Interviewer: What is the target, and where does the binder sit?

Designer: It is bS20, a protein of the bacterial small ribosomal subunit. The site is a helical surface with exposed aromatic rings among lysines and arginines. All structures and changes in binding described here are computed, not measured.

Interviewer: The target sequence is: MYLKDEKMANHKQAIKRHKQSVKRRSTNRFFMSTMRTHLKRARHALTGEDKDLANDLVKNAAAYINKVASKGIIHRNKASRLVSRMSKRFNVTFEK

The starting minibinder, 91 residues long, is: SRERRIRREIKRGLRRLLRLMPRSPEDEEHAEMIIELLDKDDDGDDALGFLWQQLDRNAGNPAARREARRLLRLARRLKREHRRRRRRRRQ

What does Q53F/K79A do?

Designer: Binder Gln53, in helix 3, hydrogen-bonds to target Ser33 and Thr37, and Lys79, in helix 4, to target Asn60. The variant is predicted to be severely damaging. The binder docks differently, with Phe53 against target Phe30 and Ala79 making no lasting contact. Lost hydrogen bonds may be responsible, though the changes cannot be separated.

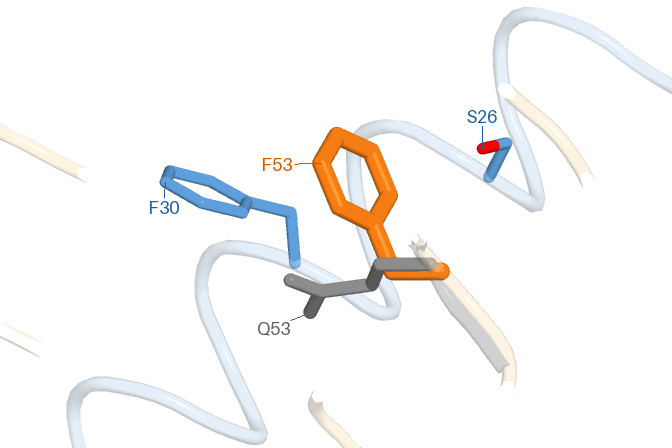
Q53F near target Ser26 and Phe30, with the old binder laid onto the new pose, the old side chain gray, the new orange and target residues blue. The close-ups each come from a single predicted structure, whose polar contacts are dashed; the text goes by what most predictions agree on, which may be fewer bonds.

Interviewer: And Q53T alone?

Designer: This shortens the side chain reaching target Ser33 and Thr37, and is predicted to be damaging. Threonine only grazes Thr37. It is polar, but probably lacks the reach for glutamine's hydrogen bonds.

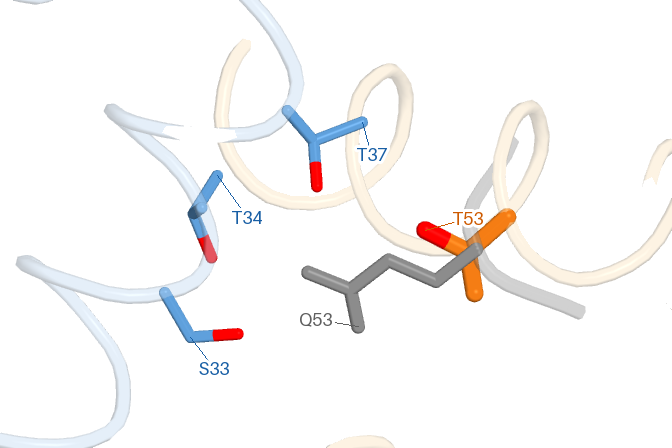
Q53T with target Ser33, Thr34 and Thr37.

Interviewer: What about E29A/D42R?

Designer: Binder Glu29, in helix 2, hydrogen-bonds to target Ser26, and loop residue Asp42 pairs with target Lys67. The variant is predicted to be tolerated, without gain, so the start remains the running best. Ala29 loses contact and Arg42 faces the like charges of target Lys67 and Lys71. Binder Asp45 takes over a salt bridge to Lys67 from Asp46, perhaps compensating.

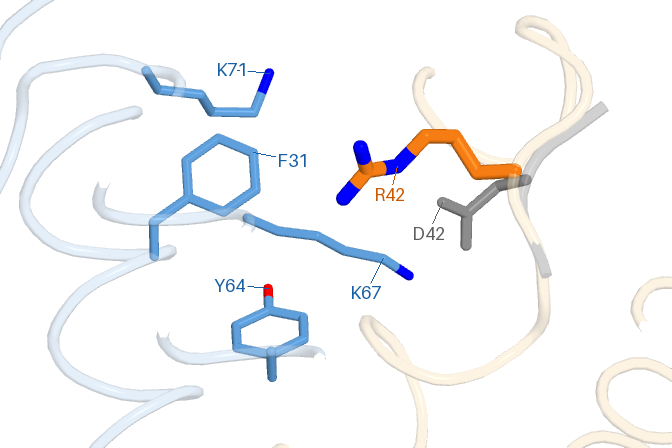
D42R with target Tyr64, Lys67 and Lys71.

Interviewer: How does M33I/L74I fare?

Designer: Binder Met33, in helix 2, lies across target Ser26, Thr27 and Phe30, while Leu74, in helix 4, has no lasting target contact. The pair is predicted to be advantageous and becomes the running best. Ile33 rests on Phe30, and Ile74 stays off the target. A stiffer, branched side chain may suit the ring, but either change could be responsible.

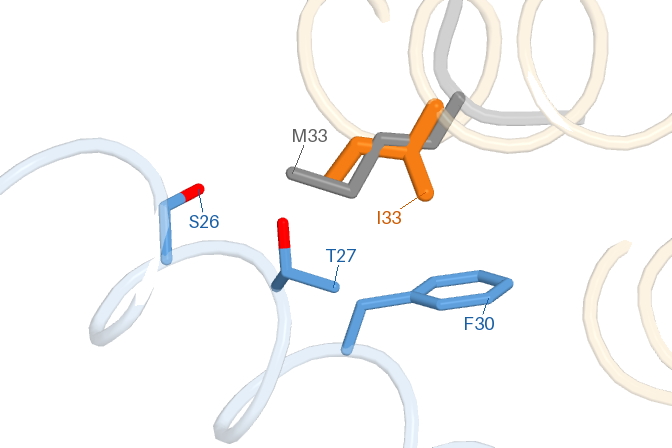
M33I with target Ser26, Thr27 and Phe30.

Interviewer: What happens with E29F/Q53R?

Designer: Binder Glu29 hydrogen-bonds to target Ser26, and Gln53 to target Ser33 and Thr37. Replacing both is predicted to be highly damaging. Phe29 leans on target Lys23 and Ser26, and binder Glu36 loses its salt bridge to Lys23. Arg53 keeps the hydrogen bonds but not the packing against Thr37. Making the binder more positive may also disfavor this basic surface.

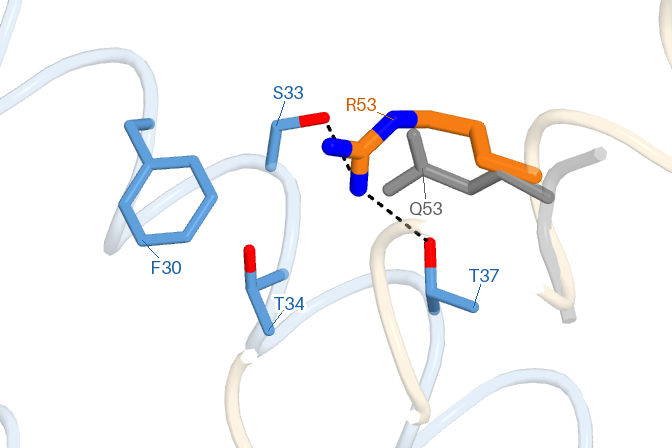
Q53R with target Phe30, Ser33 and Thr37.

Interviewer: And E29L/W52G?

Designer: Besides the Glu29 bond to target Ser26, this removes Trp52 from helix 3, where it covers target Thr37, His38, Arg41 and Leu57. It is predicted to be severely damaging, and no reliable binding arrangement emerges. Glycine offers no side chain for packing and tends to destabilize helices, a plausible cause, though Leu29 may contribute.

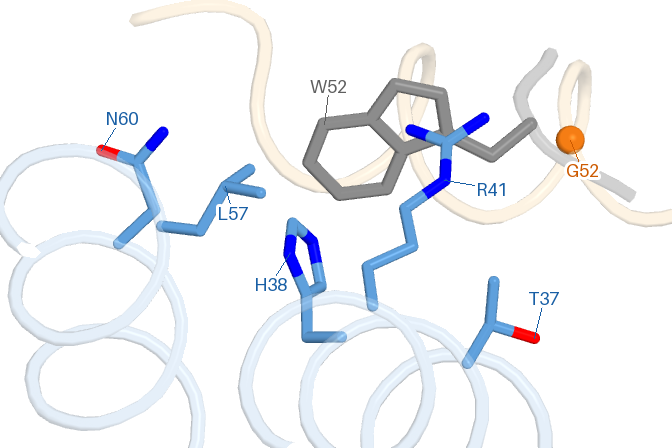
W52G with target Thr37, His38, Arg41 and Leu57.

Interviewer: What does I33S do?

Designer: Binder Ile33 sits against target Phe30. Serine there is predicted to be damaging. It still touches the ring, but binder Ile34 and Asp46 no longer do. New contacts, from binder Glu29 to that ring and Glu26 to target Arg29, apparently cannot replace the hydrophobic cover.

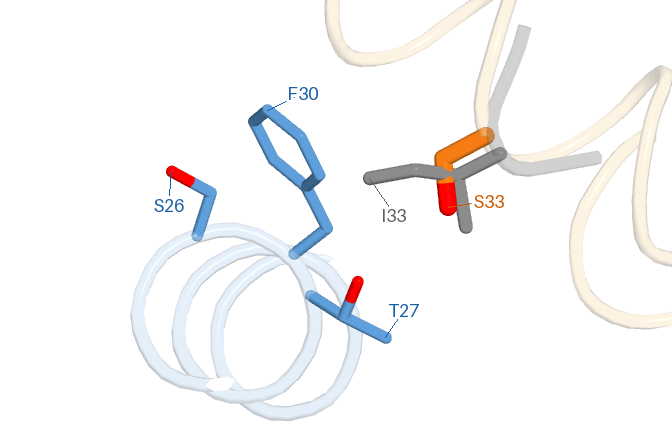
I33S with target Ser26, Thr27 and Phe30.

Interviewer: How about E36S/D45E?

Designer: Binder Glu36, in helix 2, pairs with target Lys23. Asp45, in helix 3, touches target His38 and Tyr64, with a backbone hydrogen bond to His38. The combination is predicted to be strongly damaging. Ser36 disengages, and Glu45 keeps only Tyr64. Losing the salt bridge, the hold on His38 or both could explain it.

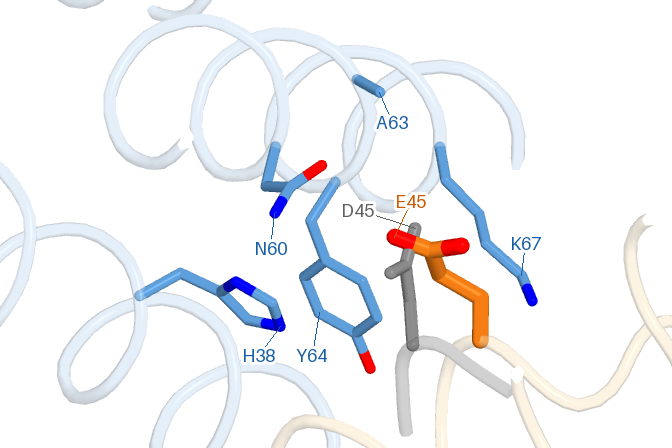
D45E with target His38, Asn60 and Tyr64.

Interviewer: And D43N/L48Y?

Designer: Binder loop residue Asp43 forms a salt bridge with target Lys67, and Leu48, in helix 3, brushes target His38. This variant is predicted to be damaging. Asn43 hardly reaches Lys67, and Tyr48 gains no grip. Binder Asp45 also stops packing against His38, and Trp52 against target Thr37, so the cost may be partly indirect.

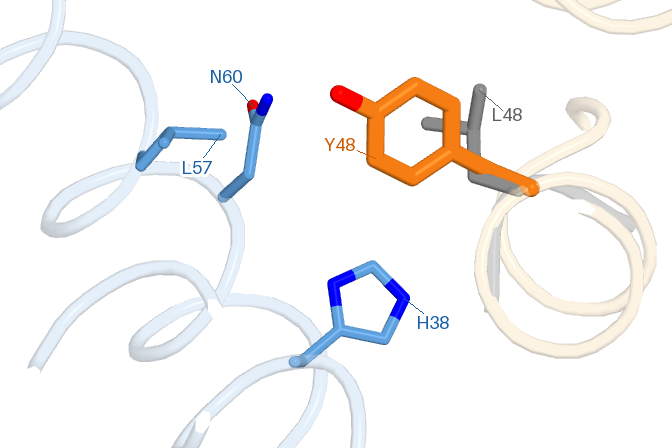
L48Y with target His38, Leu57 and Asn60.

Interviewer: What comes of E29I/D56W?

Designer: Binder Glu29 bonds to target Ser26, and Asp56, in helix 3, pairs with target Lys40 and Arg41. Together the changes are predicted to be severely damaging. The binder cannot be placed reliably, so new contacts are unknown. Removing acids that face a basic target is a possible cause.

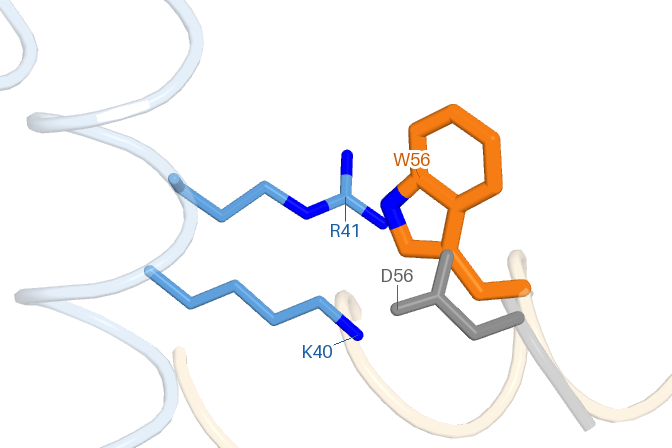
D56W laid onto the earlier design's pose, with target Lys40 and Arg41.

Interviewer: What about D46K?

Designer: Binder Asp46, in helix 3, touches target Phe30 and Tyr64, hydrogen-bonds to Tyr64 and pairs with target Lys67. Reversing its charge is predicted to be highly damaging, leaving no dependable model of the complex. Lysine would probably repel Lys67 and fit poorly beside the rings.

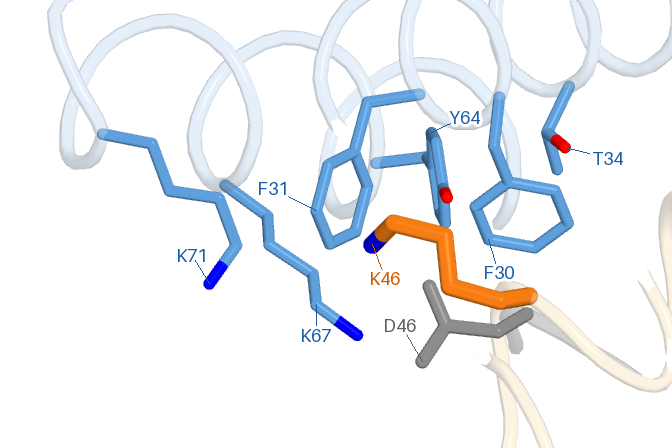
D46K laid onto the earlier design's pose, with target Phe30, Tyr64 and Lys67.

Interviewer: And D56Y/R83Y?

Designer: Binder Asp56 bridges target Lys40 and Arg41, whereas Arg83, in helix 4, has no regular target partner. The pair is predicted to be strongly damaging. Tyr56 only skims Arg41, Tyr83 stays unengaged, and binder Asp45 and Trp52 lose some packing. As with D56W, an aromatic ring seems a poor substitute for the acid, though neither change comes alone.

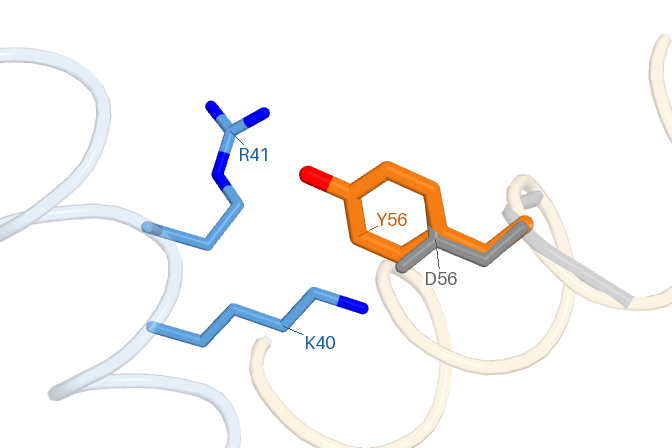
D56Y with target Lys40 and Arg41.

Interviewer: How does H30F/L48Q fare?

Designer: Binder His30, in helix 2, rests on target Phe30, and Leu48 grazes target His38. This variant is predicted to be advantageous, and both changes join the running best. The binder's new phenylalanine contacts target Arg29, Phe30 and Ser33, binder Glu29 pairs with Arg29, and Gln48 leaves the interface. A less polar ring may cover this patch better, though its effect is not isolated.

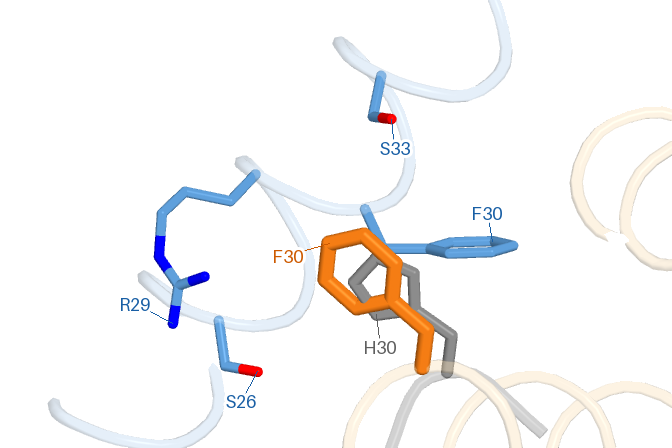
H30F with target Arg29, Phe30 and Ser33.

Interviewer: What does D46N do?

Designer: Binder Asp46 still engages target Phe30, Tyr64 and Lys67. Its neutral counterpart is predicted to be tolerated, leaving the running best unchanged. Asn46 keeps the ring contacts and hydrogen bond, while binder Asp45 pairs with Lys67 in place of Asp42 and Asp46. Shape may matter more than negative charge here, at least with another acid nearby.

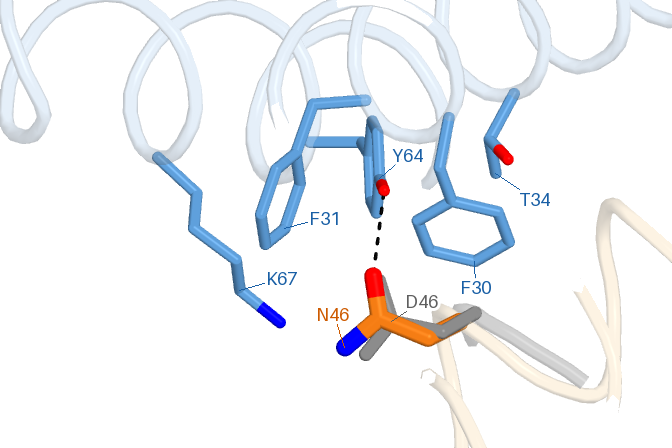
D46N with target Phe30, Tyr64 and Lys67.

Interviewer: And E26R/R83K?

Designer: Binder Glu26, in helix 2, pairs with target Arg29, and Arg83 now just reaches target Asn60. The changes are predicted to be neutral and are not kept. Arg26 hydrogen-bonds to target Ser33, and Lys83 makes no lasting contact. One polar interaction may simply replace another.

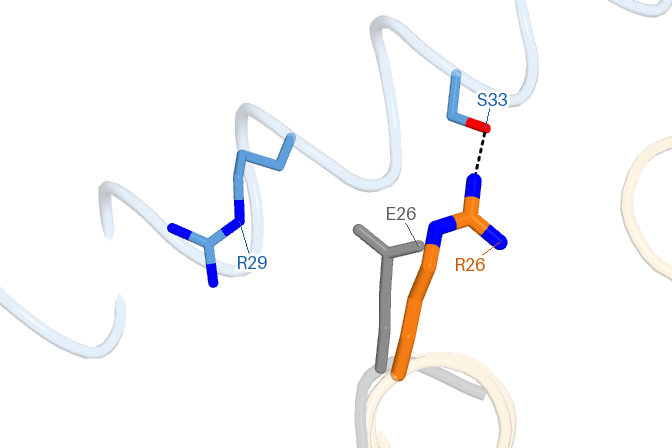
E26R with target Arg29 and Ser33.

Interviewer: What about D45L?

Designer: Binder Asp45 lies against target His38 and Tyr64, its backbone bonded to His38. Leucine is predicted to be advantageous and enters the running best. It keeps those contacts and adds packing against target Asn60. Since glutamate here lost His38, this spot probably prefers nonpolar bulk to a longer acid.

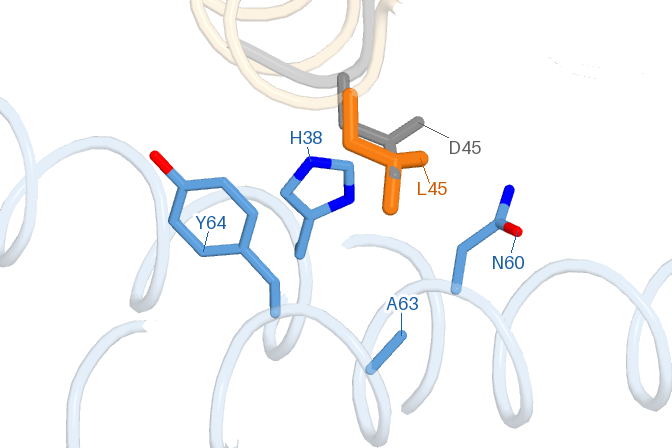
D45L with target His38, Asn60 and Tyr64.

Interviewer: Which design is best overall?

Designer: The one carrying H30F/M33I/D45L/L48Q/L74I, which is predicted to bind far better than the start, with a confidently modelled interface.

Its sequence is: SRERRIRREIKRGLRRLLRLMPRSPEDEEFAEIIIELLDKDDDGLDAQGFLWQQLDRNAGNPAARREARRLLRIARRLKREHRRRRRRRRQ

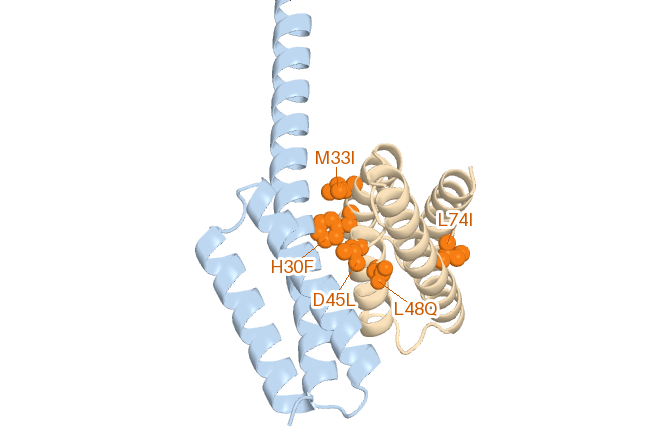
The final complex, with the target pale blue, the binder pale orange and side chains differing from the start as orange spheres.

Interviewer: So what does this target want from a binder?

Designer: The predictions favor hydrophobic cover for its aromatic rings. Binder Phe30, Ile33 and Ile34 gather around target Phe30, Leu37 meets target Phe31, and Leu45 meets target His38 and Tyr64. The binder's large Trp52 lies against target Arg41, and its Gln53 supplies a neutral side chain long enough to hydrogen-bond to target Ser33 and Thr37.

Around these, the predictions favor binder acids facing target lysines: Glu36 with Lys23, Asp56 with Lys40, and Asp42 and Asp46 with Lys67, though asparagine can serve at 46. They disfavor lysine at binder position 46, serine at 33 and threonine at 53. Less certainly, because these come in paired changes, they also disfavor losing Trp52 or Glu36, placing phenylalanine or arginine at 53, and replacing Asp56 with an aromatic ring.